A binder to this site on the DUF3539 family protein from Cyanobacteriota faced a mixed chemical problem. Nonpolar side chains lay among hydroxyl groups, charges and backbone amides, largely on loops and strands, and a helical partner had to cover the greasy surfaces without stranding the polar groups away from water. Variants of a 92-residue minibinder were compared at this site. All structures and binding outcomes described here were computed predictions, and none was measured.

The target sequence was: MSETYLNHPTFGLLFRVCVVDENKELFTTLYAQRLFFLVTTRGDGITCEPIGRADARFLVENRLRVLRRMGQSQEYDQLVVIHQRTF

The starting binder was: SLQKQIYRSLFKAARVYTRNEDYDALLVVLEQMEDHVKKYGADKKIARKALKVLRKVKKLVKKQAKKGGGPSKELRKAMKALRKAMKALAAQ

Folding the sequences together gives this model.
């Protein structure tokens, strides 16, 4: 798993949490009070949409189910740690 | 302009976190709004009105966070006033 960063003009440095879909990734801040963003990549740009904590948690848990089904144990274990620290 | 984009981004995040009842995140966004208005609000009259609305919204959010649940009628009304204030700041 590679770390990816995004510098948001309003919210500062964002860190990638996980893949959500082919062109969508979940990002978060490192603040004690975390903000979450769904980042969509299209051919000509990137959009960052704020999403709620409950929605972010659902997306991470869904990705964990996918990783377990695929047998991706190293990536699964890494995301479990992120899940426990974030939620 | 960059300022217009920043005010729009701040309020959009505030709306999302209100709808999701994530009042801790909402307070973070409101603090960022307040700081930005203090530093970059060019029109003093518009900025003072926005800061007054922000202080009211923050108080209501803190109260709602203790109760839990969805936003009260008072908070929803204050959020509408905040939207108007942010639009006025974005237009200056």
């Amino acid at each position: 798993m590679s770390e990816t960063y995004l510098n948001h003009p309003t919210f500062g440095l964002l860190f990638r949490v996980c893949v959500v879909d082919e062109n969508k990734e979940l990002f978060t801040t490192l603040y004690a009070q975390r903000l979450f963003f769904l980042v969509t990549t299209r051919g000509d740009g990137i959009t960052c949409e704020p999403i709620g904590r409950a929605d972010a948690r659902f997306l991470v848990e869904n990705r964990l189910r996918v990783l377990r089904r695929m047998g991706q144990s190293q990536e699964y274990d890494q995301l479990v740690v992120i899940h426990q620290r974030t939620f | 302009s960059l300022q217009k984009q920043i005010y729009r981004s701040l309020f959009k995040a505030a709306r999302v976190y209100t709808r999701n009842e994530d009042y801790d995140a909402l307070l973070v966004v409101l603090e960022q709004m307040e700081d930005h208005v203090k530093k970059y609000g060019a029109d003093k009259k518009i900025a003072r009105k926005a800061l007054k609305v922000l202080r009211k919204v923050k108080k209501l959010v803190k109260k709602q966070a203790k109760k839990g649940g969805g936003p009260s009628k008072e908070l929803r009304k204050a959020m509408k006033a905040l939207r108007k204030a942010m639009k006025a700041l974005a237009a200056q």

The binder faced the target with its first two helices. Each design was made from, and compared with, the best one so far, called the reference, which at first was the starting binder.

The first design carried D22Y, at a binder loop aspartate that only grazed target Arg53. The replacement was expected to reduce affinity. No reliable complex emerged, although a negative charge may have suited the neighbourhood of that arginine better than a bulky ring.

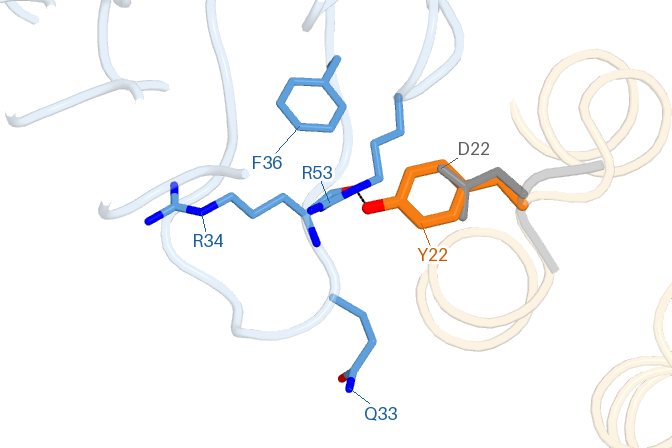
D22Y is shown near target Gln33, Arg34, Phe36 and Arg53, with the old side chain gray, the new one orange and target residues blue. Dashes in these pictures mark polar contacts in a single prediction; the text counts only contacts that most of the models share.

V16L/Y17I altered adjacent residues of the binder's first helix. Val16 had rested on target Pro50 and Ile51, while Tyr17 had lain against target Leu35, Pro50 and Gly52 and hydrogen-bonded to the Phe36 backbone. Predicted affinity fell, and the binder's placement became uncertain. An isoleucine side chain cannot form that hydrogen bond, but either replacement could have been responsible.

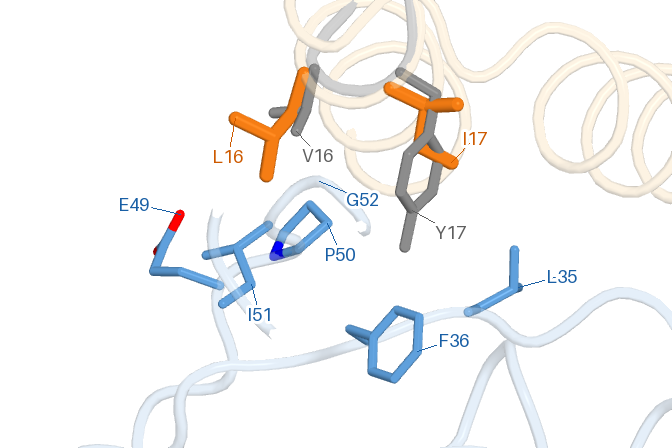
V16L/Y17I is overlaid on the reference pose beside target Leu35, Phe36 and Glu49 to Gly52.

V16L was then made alone, lengthening the side chain that met target Pro50 and Ile51. This too was expected to reduce affinity, and it gave no dependable pose. Since leucine is nonpolar and readily forms helices, its size or shape was the likely difficulty.

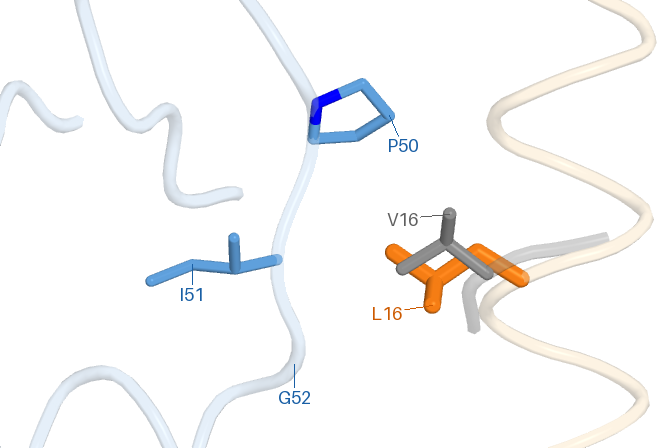
V16L appears with target Pro50, Ile51 and Gly52.

In K12G/V16A, the same valine was shortened, and glycine replaced binder Lys12, which had formed a salt bridge with target Glu49. A reduction in affinity was predicted. With no well-defined complex, the effects of lost charge, a more flexible backbone and a smaller nonpolar surface could not be separated.

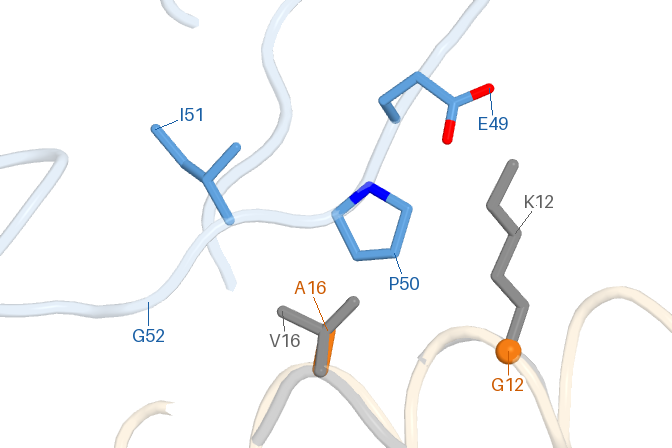
K12G/V16A is superimposed on the reference pose near target Glu49 to Gly52.

A13I/D24S involved both contacting helices of the binder: Ala13 had sat against target Phe11 and Pro50, and Asp24 against target Gln33. The pair was expected to reduce affinity, and the binding arrangement was unresolved. A branched side chain may have crowded the alanine's position, though the serine could also have contributed.

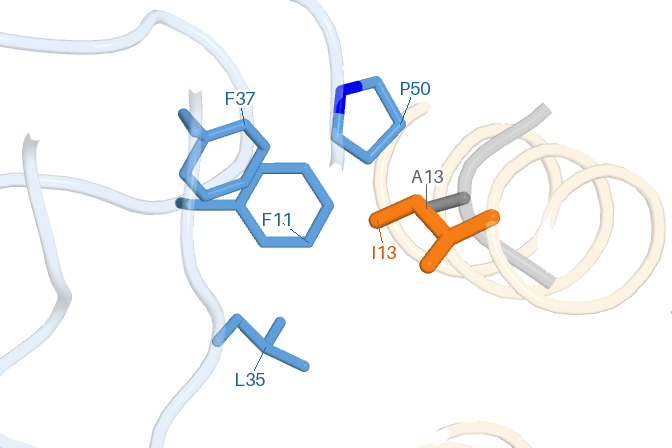
A13I is drawn among target Phe11, Leu35, Phe37 and Pro50.

V16R/Q32V replaced binder Val16, over target Pro50 and Ile51, together with Gln32 of the second helix, which had touched target Phe11. Expected affinity was lower than for the reference, and no trustworthy pose was found. A long, charged arginine was plausibly a poor match for nonpolar neighbours, but its effect was not isolated.

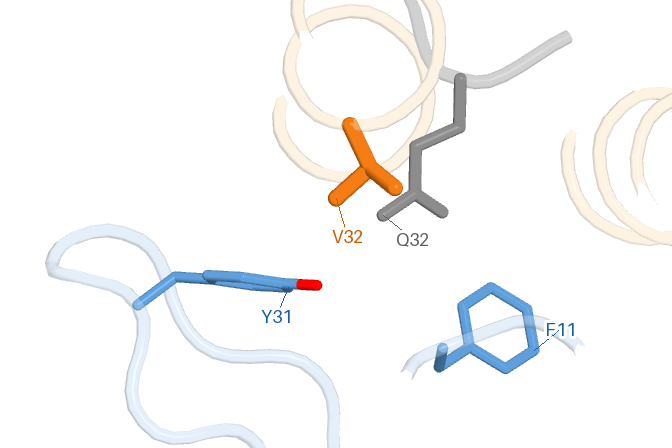
Q32V is shown beside target Phe11 and Tyr31.

I6Y/N20Y placed tyrosines toward either end of the first helix, where Ile6 had brushed target Thr10 and Asn20 had contacted target Gly52. Affinity was expected to stay about the same, and the reference was retained. Binder Tyr6 lay against target Pro9 and Thr10, while Tyr20 reached target Ile51, Gly52 and Asp55, hydrogen-bonding to the aspartate. Binder Gln32 also gained a hydrogen bond to the target Thr10 backbone. However, binder Val16, Tyr17 and Val29 lost contact with target Ile51, Gly52 and Leu35, respectively, so gains at the edges may have been offset at the centre.

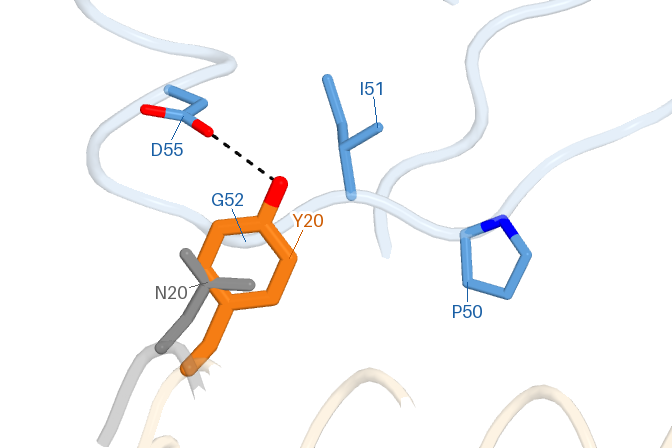
N20Y appears with target Pro50, Ile51, Gly52 and Asp55.

A13L/D22T changed the binder alanine facing target Phe11 and Pro50, along with the loop aspartate close to target Arg53. Together the replacements were expected to reduce affinity. The binder could not be placed with confidence, and crowding by leucine and removal of the loop's charge were both possible causes.

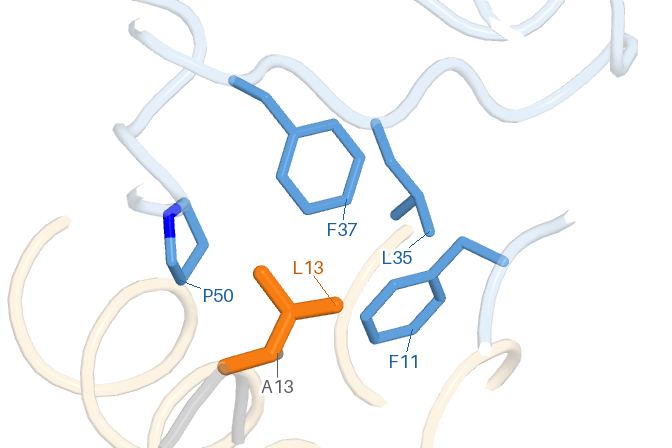
A13L is laid onto the reference pose among target Phe11, Leu35, Phe37 and Pro50.

K12G, on its own, removed the binder side chain that had paired with target Glu49. Predicted affinity declined, with no settled pose. Glycine carries no charge to complement the glutamate and also tends to loosen helices, and either property might have accounted for the result.

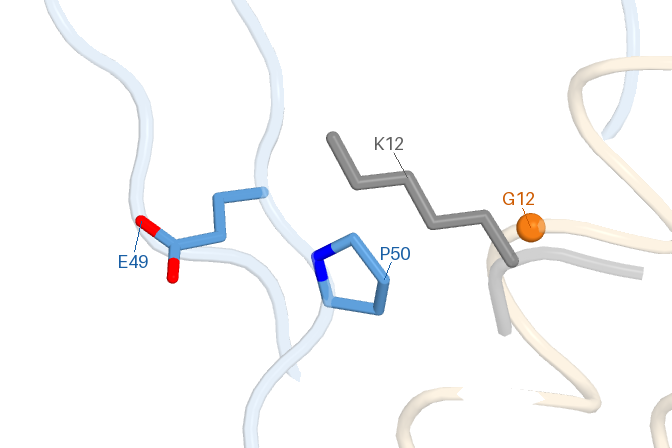
K12G is shown next to target Glu49 and Pro50.

N20S/L54I shortened the binder asparagine lying on target Gly52 and replaced a third-helix leucine that had no persistent target contact. This design was expected to enhance affinity greatly and became the reference. Binder Ser20 only skimmed Gly52, and Ile54 likewise made no lasting contact, so the interface did not explain the gain. Relief of crowding and altered packing within the binder were both conceivable, and neither replacement could be credited alone.

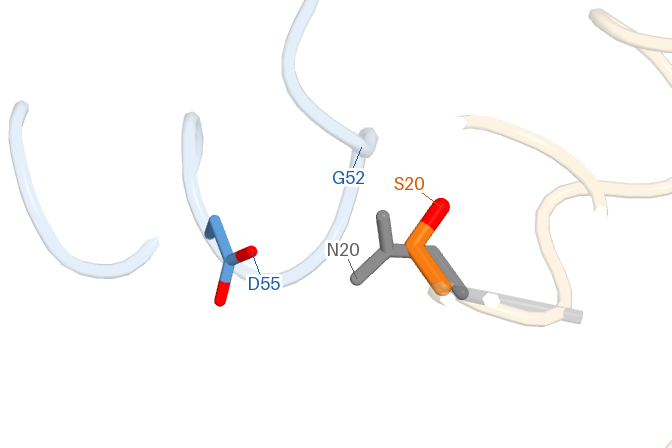
N20S is drawn with target Gly52 and Asp55.

On this new background, V16W put tryptophan where binder Val16 had met target Pro50 and Ile51. A large reduction in affinity was expected, and no credible complex was obtained. As with leucine, the space available probably did not accommodate a side chain larger than valine.

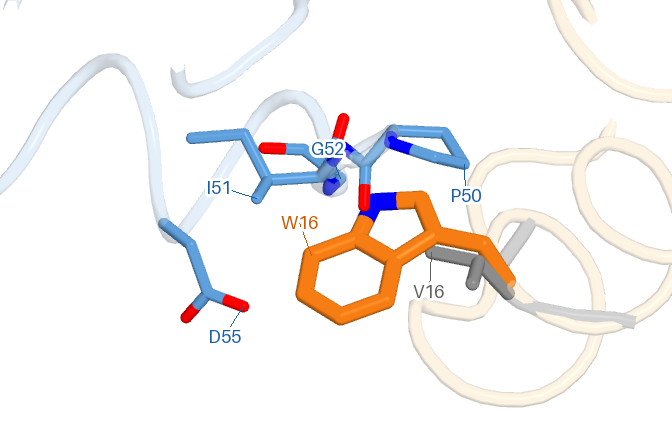
V16W is overlaid on the reference pose near target Pro50, Ile51, Gly52 and Asp55.

A13L was next made singly, at the binder methyl group lodged against target Phe11 and Pro50. It was expected to reduce affinity sharply and left the pose undetermined. Here the effect belonged to leucine alone, suggesting that the helix approached the target too closely to admit extra bulk.

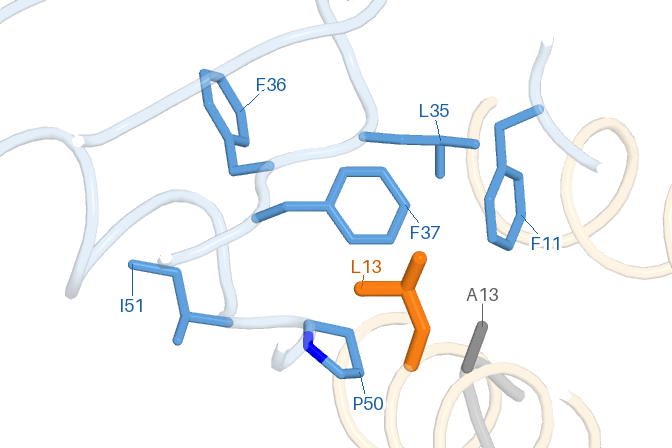
A13L appears among target Phe11, Leu35, Phe36, Phe37, Pro50 and Ile51.

Y17R replaced the binder tyrosine that, in this reference, spanned target Leu35, Pro50, Ile51 and Gly52 and hydrogen-bonded to the Phe36 backbone. Predicted affinity dropped steeply, and no reliable arrangement remained. Arginine can donate hydrogen bonds, but its flexible, charged side chain probably could not substitute for a rigid ring that both covered nonpolar surface and positioned a hydroxyl group.

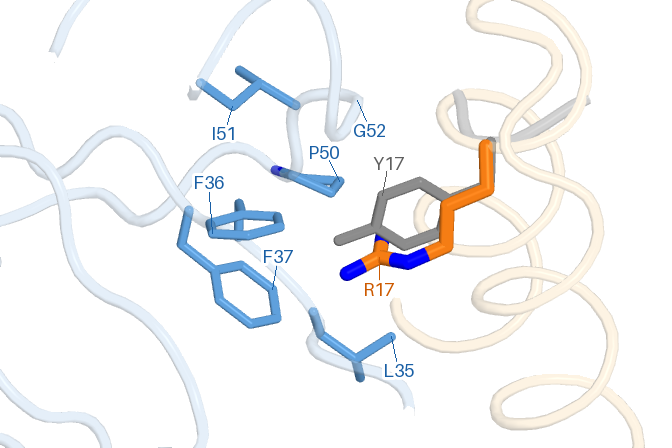
Y17R is superimposed on the reference pose beside target Leu35 to Phe37 and Pro50 to Gly52.

Q32W introduced an indole ring where binder Gln32 had leaned on target Phe11. The replacement was expected to reduce affinity. Tryptophan still touched Phe11, so the contacts gave no clear explanation, though a slimmer polar side chain may have been better suited to this target loop.

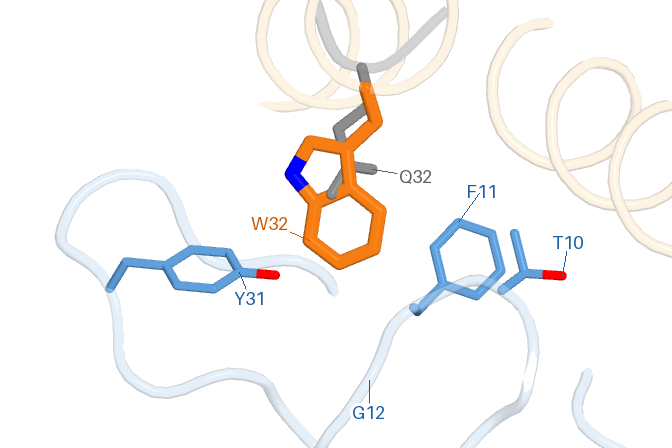
Q32W is shown with target Thr10, Phe11, Gly12 and Tyr31.

S9D placed a carboxylate on the first helix, where serine had rested against target Thr10. A large enhancement of affinity was predicted, and the design was adopted as the reference. Binder Asp9 hydrogen-bonded to Thr10 and contacted both it and target Phe11, while binder Gln32 lost its contact with that ring. The longer side chain, a strong hydrogen-bond acceptor, probably supplied a polar partner that serine had not.

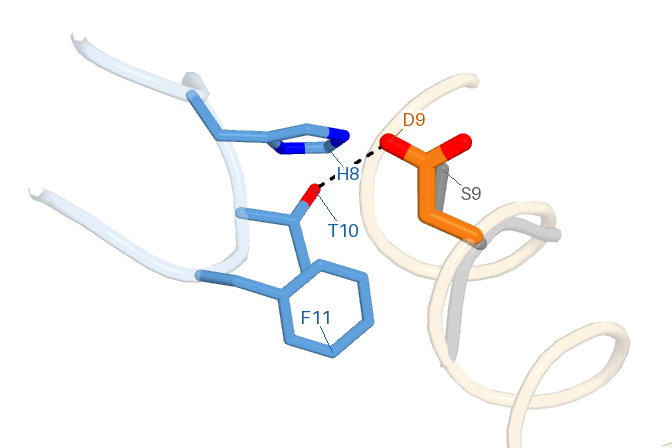
S9D is drawn beside target His8, Thr10 and Phe11.

K12R exchanged one positive side chain for another at the binder's salt bridge with target Glu49. Expected affinity was essentially unchanged, and lysine was kept. Arginine made only glancing contact with target Glu49 and Pro50. The salt bridge itself therefore seemed dispensable, and the earlier penalty for glycine more likely reflected the loss of nearby positive charge or of helix stability.

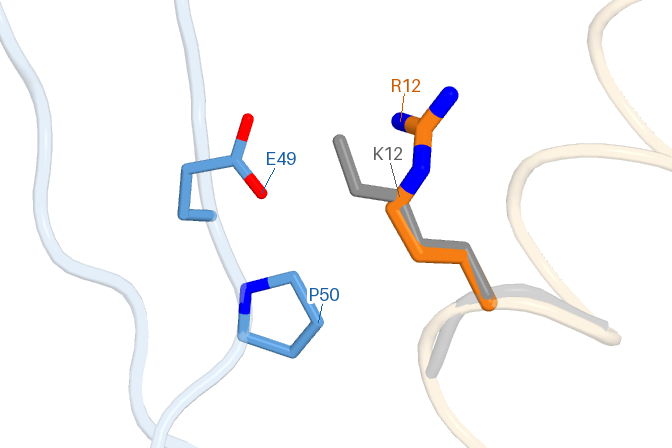
K12R appears next to target Glu49 and Pro50.

L26A trimmed a leucine of the binder's second helix that had no sustained contact with the target. It was expected to enhance affinity and was carried forward. Alanine made no lasting contact either, but binder Asp22 now settled against target Gly52 and Arg53, while binder Val16 parted from target Ile51. The benefit was presumably indirect, perhaps through a shift in helix packing that brought the loop closer.

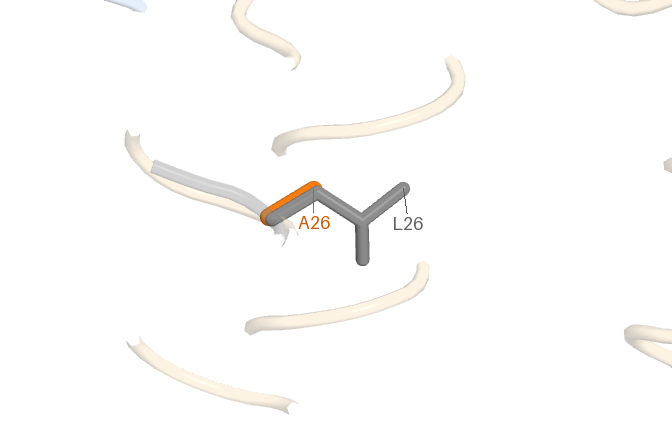
L26A is shown with no target residue near enough to be drawn.

This design, S9D/N20S/L26A/L54I relative to the start, was the best overall, with a confidently modelled interface and a far higher predicted affinity than the starting binder.

Its sequence was: SLQKQIYRDLFKAARVYTRSEDYDAALVVLEQMEDHVKKYGADKKIARKALKVIRKVKKLVKKQAKKGGGPSKELRKAMKALRKAMKALAAQ

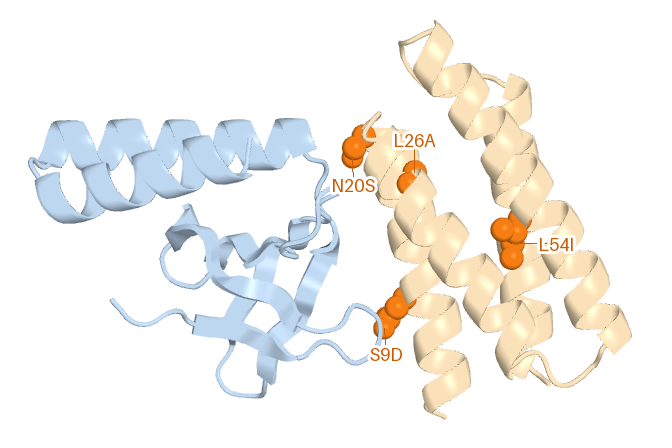
The whole final complex is shown with the target pale blue, the binder pale orange and the side chains that differ from the start as orange spheres.

Taken together, the predictions favoured a binder whose first helix carried most of the interface through closely fitted side chains. The preferred pattern was a very small residue at position 13 against target Phe11 and Pro50, a compact valine at 16 over Pro50, and a tyrosine at 17 covering target Leu35 and Pro50 to Gly52 while bonding to the Phe36 backbone. Binder Leu10 added nonpolar contact at target Thr10 and Phe11, as did binder Val28 and Val29 at target Leu35, although these positions were never varied.

Around this centre, the predictions favoured polar partners: aspartate at binder position 9 for target Thr10, and lysine or arginine at 12 near target Glu49. Binder Asp22 and Gln32 were also retained, and in the final model they hydrogen-bonded to the backbones of target Arg53 and Thr10, respectively. Binder Ala26 and the Ser20/Ile54 pair were preferred for less direct reasons. The predictions argued against added bulk at binder positions 13 and 16, arginine at 17, glycine at 12, and large aromatic rings at 22 and 32.